Side-chain swaps in a minibinder against a TerB family protein

The target was a bacterial TerB family tellurite resistance protein, or possibly one domain of it: MADEQRLGRDVFIALAAVGWADGNLEQEEADAIVQLAAEEGLELDEIAEIEKATQKPVEVGKIDTSKMDKADRLFAYAVAAWVARVDGHVSPEEITALNKIAKALRLPDKPRELADRIAIEVGKLNGEDGAKPGFYDLPKLRRAIIAGLVRSRAMKAKASS

The starting design was a minibinder of 82 residues: MSEEEAEREVREEYREKDRKLGEADRAFSEAIQREIEEAEDEDVRELLRQLHEKLQAFFSALSRYVLRRYEEKMREVREAAQ

The two are predicted to dock like this:
């Protein structure tokens, strides 16, 4: 019962802020964040607060970590690091964004390094192991699929304008 | 497009998203387990177990969301005229 915890309200607000950091947050991505909060069993007033964070930009520097434990903060960073590395590389702009996110989440260097190593390994394992089918396009398809949590948000926001 | 083509497109979209989620979930689990095996002390291992639990919850909720969206899109296709 207590062990099915659980991502709290402030974790979902942090995920929304991360989504805004790359550009506009797409409605489908905003809906996903709100629905994930509902699946975690958050209260209706908590879900409403999360929804507000998906409707207007939330700056990463304004994330309130006072109620997030270390694992919550590490989780939010790990998701950001994974998304930034979808094609196996991270750009200087993404490194800058990850630095801002780590600072906002008040992550010490050692836990951050663990999350970065995990994200790098996930990129390699998916690219190496999952990309060894008979098809040349599967590594690009996997990167596009994983990037869909980030690049699709950016591309759909531009198309909708 | 025909109703049959629309249904096939919705079904293919779901299958791809479900496959992608499973691959990411497995890759995270393997990477985290490797880090736990190599960890220097118990505090680090416990932090990694907690991270793993949060990621498992995240992917489980996302999988249920993707399924729900599929069911909604399929209903819309079937209810649309024709």
């Amino acid at each position: 019962m207590a062990d099915e915890q659980r991502l709290g309200r402030d974790v979902f607000i942090a995920l929304a802020a991360v989504g805004w950091a790359d550009g506009n947050l797409e409605q489908e991505e905003a809906d996903a964040i709100v629905q994930l909060a509902a699946e975690e069993g958050l209260e209706l007033d908590e879900i409403a607060e999360i929804e507000k964070a998906t409707q207007k930009p939330v700056e990463v520097g304004k994330i309130d970590t006072s109620k997030m434990d270390k694992a919550d903060r590490l989780f939010a960073y790990a998701v950001a690091a994974w998304v930034a590395r979808v094609d196996g590389h991270v750009s200087p702009e993404e490194i800058t964004a990850l630095n801002k996110i780590a600072k906002a989440l008040r992550l010490p260097d050692k836990p951050r390094e663990l999350a970065d190593r995990i994200a790098i390994e996930v990129g390699k394992l998916n690219g190496e192991d999952g990309a060894k089918p008979g098809f040349y396009d599967l590594p690009k398809l996997r990167r596009a699929i994983i990037a869909g949590l980030v690049r699709s948000r950016a591309m759909k926001a531009k198309a909708s304008s | 497009m025909s109703e049959e083509e629309a249904e096939r497109e919705v079904r293919e979209e779901y299958r791809e998203k479900d496959r992608k989620l499973g691959e990411a979930d497995r890759a995270f689990s393997e990477a985290i387990q490797r880090e736990i095996e190599e960890a220097e002390d118990e505090d680090v291992r416990e932090l990694l177990r907690q991270l793993h639990e949060k990621l498992q919850a995240f992917f489980s909720a996302l999988s249920r969301y993707v399924l729900r969206r599929y069911e909604e899109k399929m209903r819309e296709v079937r209810e649309a005229a024709q």

The site was largely helical, and the binder met it with two helices. The first lay against the target's Trp82, Ile118 and Val122 and formed salt bridges to Arg117 and Glu121. The second ran across the target's Leu74, Phe75, Leu7 and Leu36, with salt bridges to Asp72 and Glu39.

All structures and binding effects described here came from computation, and none was measured in an experiment. Each mutant was made from, and compared with, the best design up to that point, called the parent. Swaps always refer to binder positions.

The first mutant, A24M+F58T, scored far below the starting design. Met24 still touched the target's Trp82 and also reached Phe135. The binder's Phe58 had rested on the target's Leu7, Leu36 and Phe75, whereas Thr58 met only Ile145 in a shifted pose. Replacing a broad ring with a small polar side chain probably left that greasy patch poorly covered, although Met24 could not be cleared of blame.

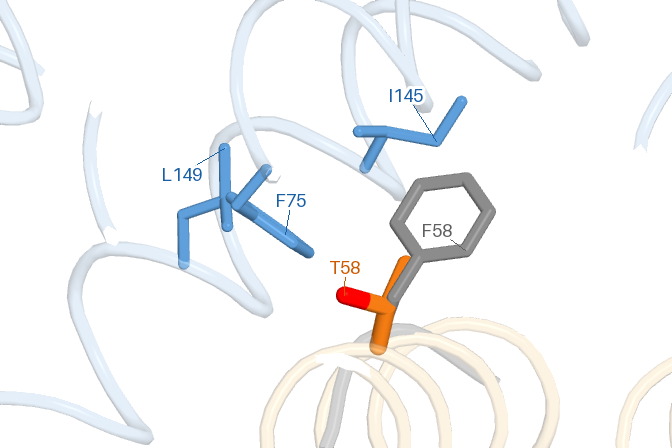
F58T near the target's Phe75, Ile145 and Leu149, with the old binder overlaid on the new pose, the old side chain in gray, the new in orange and target residues in blue. Here and below, any dashes link polar atoms that lie close in one sampled model; a bond that most other predictions lack is treated as absent in the text.

A61L+Y65V+R69Q was expected to enhance affinity. Ala61 had touched the target's Leu36, while the longer Leu61 lay against Glu39 and Glu40, whose side chains have nonpolar stems. Tyr65 had contacted the target's Ala32 and Gln35, and the compact Val65 fitted against Gln35, Leu36 and Phe135. Gln69 donated or accepted a hydrogen bond at the target's Gln35, where Arg69 had made no lasting contact. Any of the three could have contributed, and all were carried into the new parent.

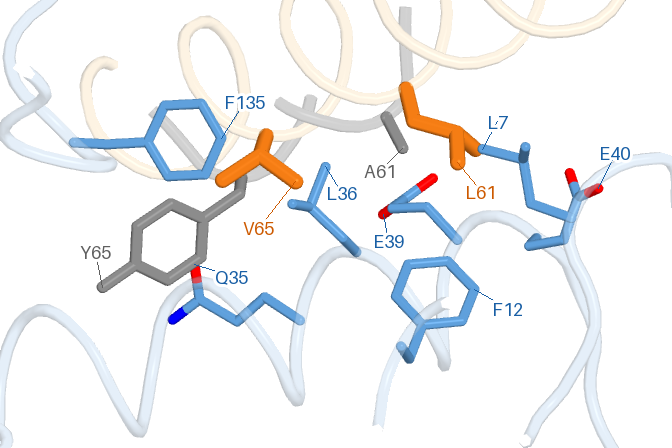
Y65V and A61L with the target's Gln35, Leu36, Glu39, Glu40 and Phe135.

The predicted effect of L47Q+L51M was negative. Leu47 had nestled among the target's Lys70, Ala71, Leu74 and Pro111, but Gln47 only grazed the last two. Met51 kept the contacts of Leu51 with the target's Leu74 and Phe75. The visible loss was thus at position 47, where a polar amide seemed a poor match for a mostly nonpolar surface.

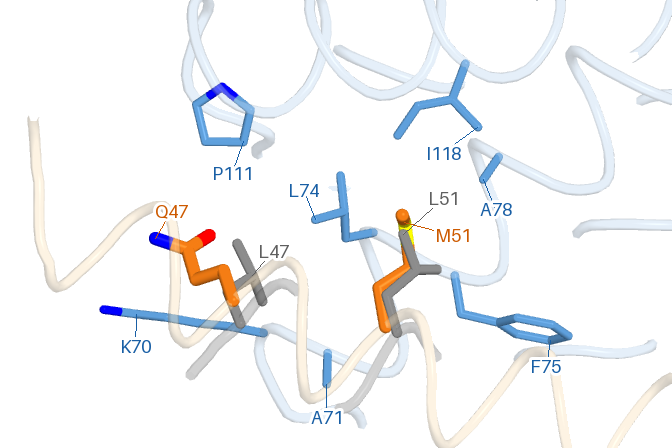
L51M and L47Q beside the target's Lys70, Ala71, Leu74, Phe75 and Pro111.

E35Y+L55M+V65T was predicted to be harmless but no help, so the parent stayed. Tyr35 gave up the salt bridge from Glu35 to the target's Arg117, instead lying along Leu114, Arg117 and Ile118 and hydrogen bonding to Glu121. Met55 added the target's Trp82 to the existing Phe75 contact, while Thr65 retained only Leu36. The pose moved, and gains and losses may have cancelled.

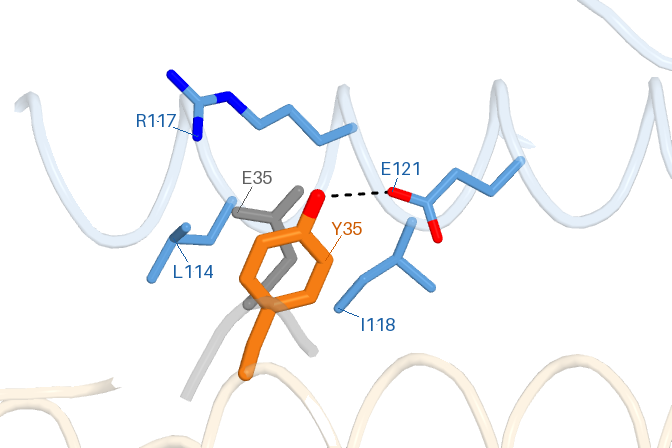
E35Y with the target's Leu114, Arg117, Ile118 and Glu121.

L51M+F58Y+L61F was expected to reduce affinity. Met51 again preserved the leucine's contacts. Tyr58 stayed on the target's Phe75 and Val79 but lost Leu7, and Phe61 left the target's Glu39 and Glu40 for Leu36. Either the added hydroxyl or the bulkier ring may have fitted badly. Met51 had now appeared in two poorer mutants, so it remained suspect too.

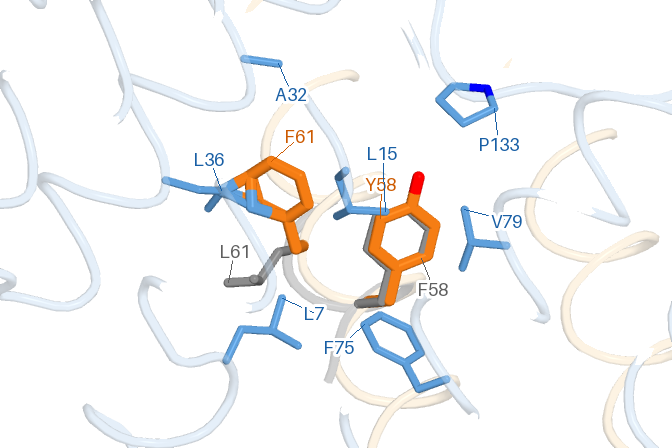
F58Y and L61F near the target's Leu7, Leu36, Phe75 and Val79.

For E35D+L47F, the predicted effect was strongly negative. No reliable bound arrangement emerged, so the new contacts could not be read. The shorter Asp35 might have fallen short of the target's Arg117, but the mutant containing Tyr35 had managed without that salt bridge. The likelier problem was a rigid ring crowding the space between the target's Leu74 and Pro111.

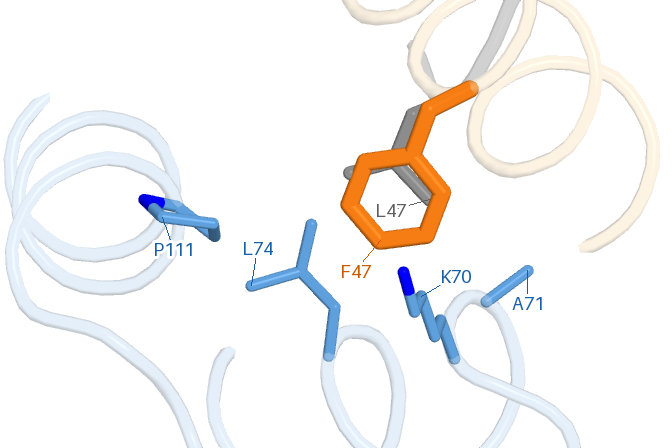
L47F with the target's Lys70, Ala71, Leu74 and Pro111.

K17W+A24I scored above the parent. Lys17 had touched the target's Gly134, and Trp17 lay on Leu141 in a shifted pose. Ile24 met the target's Trp82, as Ala24 had, but offered the ring a larger hydrocarbon surface. Both swaps plausibly buried more nonpolar area, and this comparison could not separate them. The pair was kept, and this mutant became the parent.

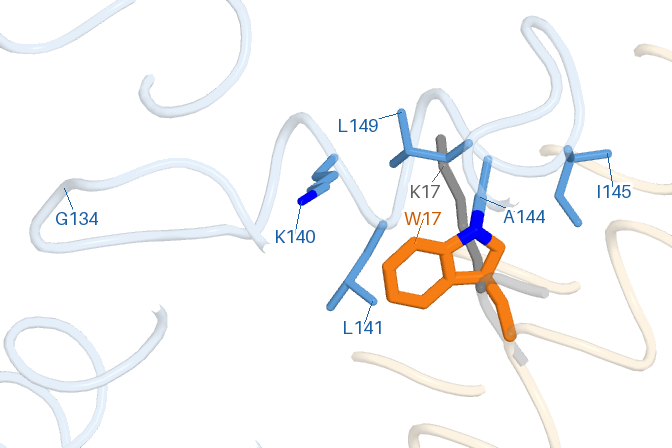
K17W near the target's Gly134, Leu141 and Ile145.

W17N+E53R+A81G left predicted affinity about unchanged. Asn17 only brushed the target's Leu141, and positions 53 and 81 had no stable contact with the target before or after. That the large ring could go at so little cost suggested it was not an anchor.

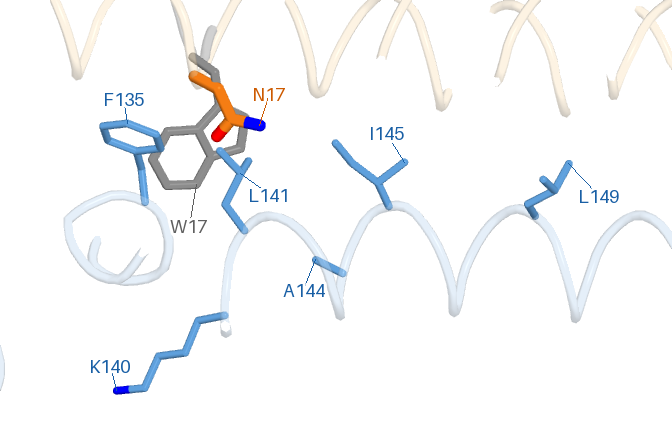
W17N beside the target's Leu141, Ala144 and Ile145.

E13A+L48T+L51R was predicted to be very harmful, and it yielded no trustworthy pose. In the parent, Glu13 had touched the target's Ile145, Leu48 had skimmed Leu114 and Ile118, and Leu51 had sat on Leu74 and Phe75. Burying a charge is costly, which made Arg51 the leading suspect. Thr48, a poorer helix former than leucine, might also have unsettled the binder itself.

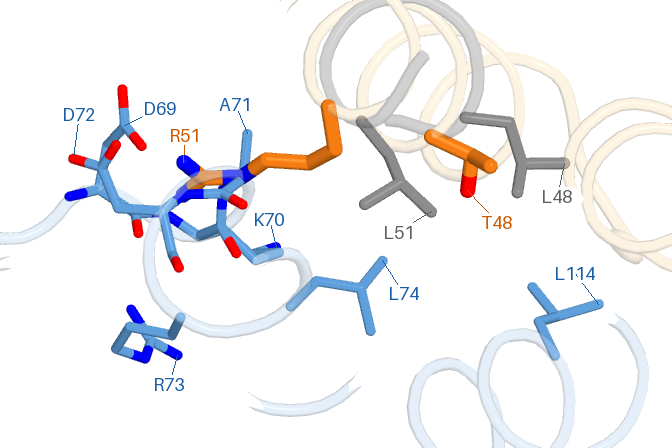
L51R and L48T overlaid on the parent's pose, with the target's Ala71, Asp72, Leu74 and Leu114.

The mutant I32V+Q50L+L61F scored below the parent. Val32 still met the target's Ile118, and Leu50 still met Ala71. Phe61, however, traded the leucine's packing on the target's Glu39 and Glu40 for glancing contacts with Phe12, Leu36 and Glu40. The binder shifted and its Leu62 left the target's Leu36, again hinting that a ring sat poorly at position 61.

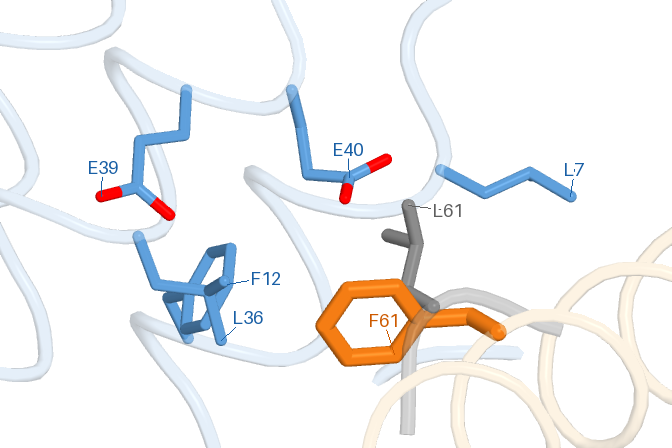
L61F among the target's Phe12, Leu36, Glu39 and Glu40.

The predicted effect of K20R+E53R was neutral. Lys20 had hardly reached the target's Asp129, whereas Arg20 hydrogen bonded to the backbone of Gly134 and touched Leu141. Position 53 stayed clear of the target. The new bond brought no evident benefit, perhaps because an exposed hydrogen bond merely replaces one to water.

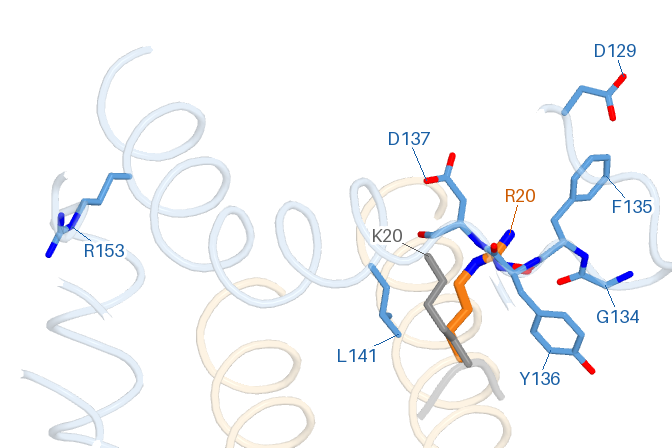
K20R with the target's Asp129, Gly134 and Leu141.

E16I+I32M+L61Y was expected to reduce affinity sharply. Position 16 remained off the interface, and Met32 kept the contact with the target's Ile118. Tyr61 found no steady partner, and as the pose moved, the binder's Leu62 and Arg64 lost their respective holds on the target's Leu36 and Glu39. Every mutant with an aromatic residue at 61 had fared worse, though each carried other swaps.

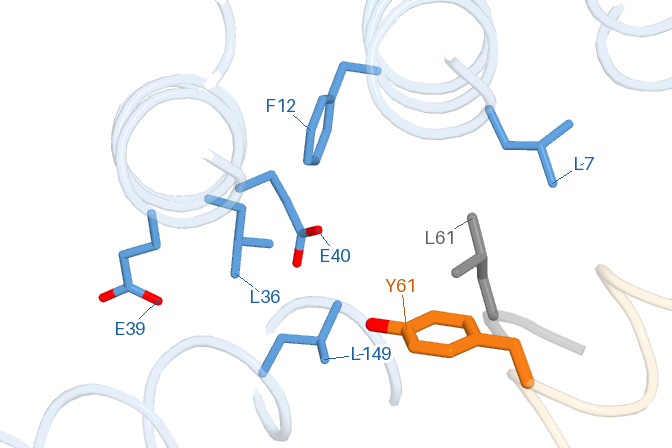
L61Y near the target's Phe12, Leu36, Glu39 and Glu40.

W17N+A80V scored level with the parent. This time Asn17 lost the target's Leu141 altogether as the pose shifted, and position 80 contacted the target in neither form. With tryptophan again dispensable, Ile24 looked the more probable source of the gain from K17W+A24I, though it was never tested alone.

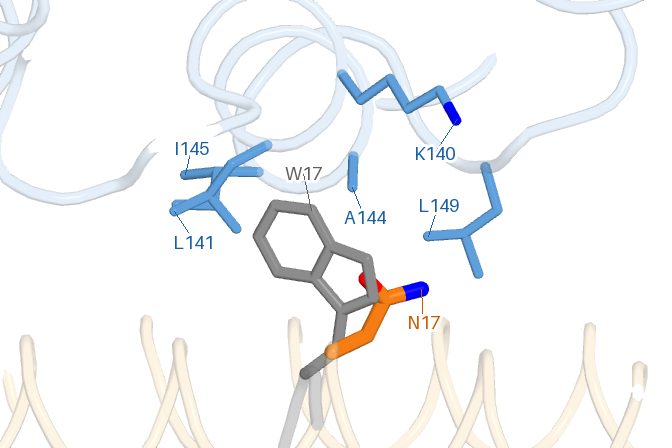
W17N with the target's Lys140, Leu141 and Ile145.

A large negative effect was predicted for L55Y+A57G. Tyr55 kept the leucine's contact with the target's Phe75 and added packing and a backbone hydrogen bond at Ala78. Ala57 had rested on the target's Arg6 and Leu7, but Gly57 scarcely reached Arg6. The pose changed, possibly because the ring wedged the surfaces apart or because glycine loosened the binder's helix.

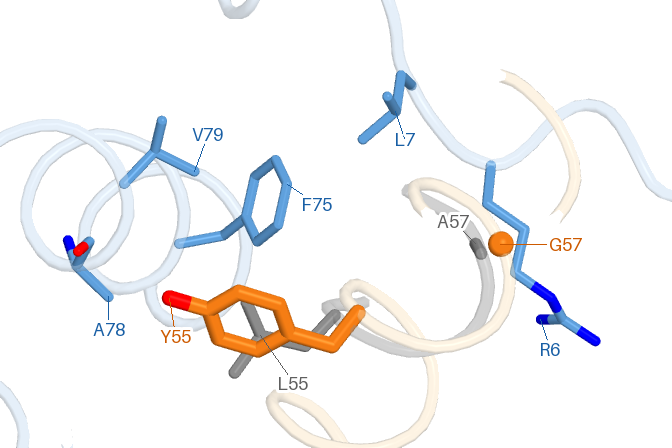
L55Y and A57G with the target's Arg6, Leu7, Phe75 and Ala78.

A31L+L47G+Q50H fell far below the parent in predicted affinity. Gly47 lost nearly all of the leucine's packing, and both it and His50 only grazed the target's Ala71. Leu31 kept the alanine's partners, the target's Ile118 and Glu121, but nearby the binder's Ala27 came away from Val122 and Leu125. Emptying position 47 probably hurt, and extra bulk at 31 may have lifted the first helix.

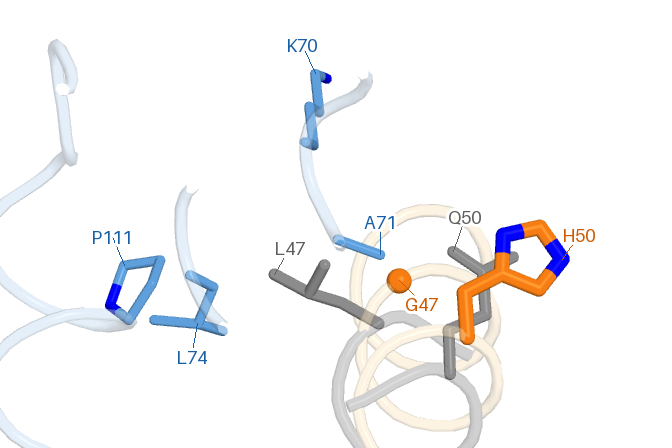
L47G and Q50H beside the target's Lys70, Ala71, Leu74 and Pro111.

Y14K+K20R+A57E was predicted to be harmless, without any gain. Position 14 made no lasting contact, and in a shifted pose Arg20 just skimmed the target's Phe135 and Ile145, without its earlier hydrogen bond. Glu57 kept the target's Leu7 and exchanged Arg6 for Glu40. That brought two negative charges together, and the contacts did not explain why this was tolerated.

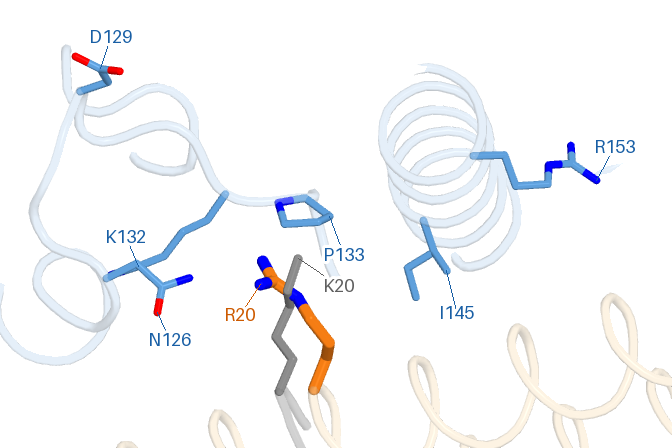
K20R near the target's Asp129, Pro133 and Ile145.

R64A+Y70F was expected to leave affinity much as it was. Ala64 still touched the target's Glu39 but could not form the arginine's salt bridge, and position 70 stayed away from the target. The bridge may have been redundant, since the binder's Arg68 also paired with Glu39 in the parent.

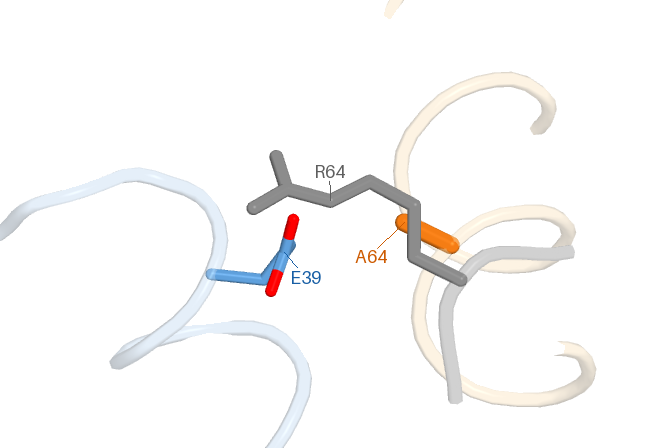
R64A next to the target's Glu39.

The best design overall was therefore the one reached with K17W+A24I. It scored above the start, had a confidently predicted interface, and carried K17W+A24I+A61L+Y65V+R69Q: MSEEEAEREVREEYREWDRKLGEIDRAFSEAIQREIEEAEDEDVRELLRQLHEKLQAFFSLLSRVVLRQYEEKMREVREAAQ

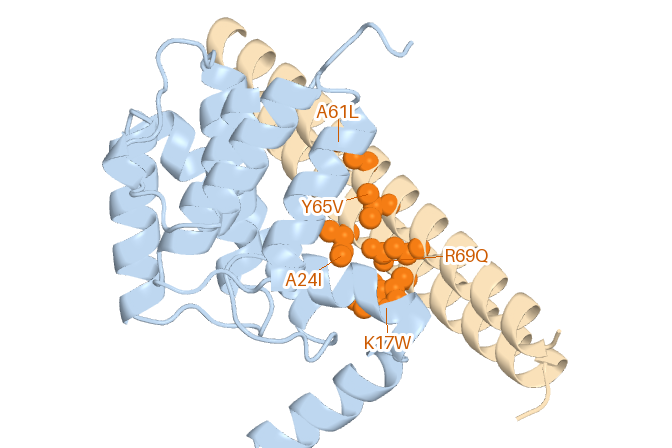
The final complex, with the target in pale blue, the binder in pale orange and the side chains that differ from the start as orange spheres.

Taken together, the predictions favored a well-fitted nonpolar core, with the caution that every mutant combined swaps. On the second helix, they favored leucine at binder positions 47 and 51 against the target's Leu74, Pro111 and Phe75, and phenylalanine at 58 against Leu7 and Phe75. Position 55 accepted leucine or methionine. Near the target's Gln35, Leu36 and Glu39, the preferred set was Leu61, a compact residue such as Val65, and Gln69 as a hydrogen-bond partner. On the first helix, they favored Ile24 against the target's Trp82. The binder's Phe28 and Phe59 also met that ring but were never varied, and Ala31 and Ile32 on the target's Ile118 were not improved upon.

The choices to avoid, by the same predictions, were polar, aromatic or glycine replacements at 47, arginine or possibly methionine at 51, threonine or tyrosine at 58, rings at 61, and Tyr55 together with Gly57. Positions 17, 20 and 53 were permissive, and the salt bridges from 35 and 64 each appeared expendable. Extra polar contacts did not by themselves raise predicted affinity, so the target seemed chiefly to want nonpolar side chains of the right size and shape.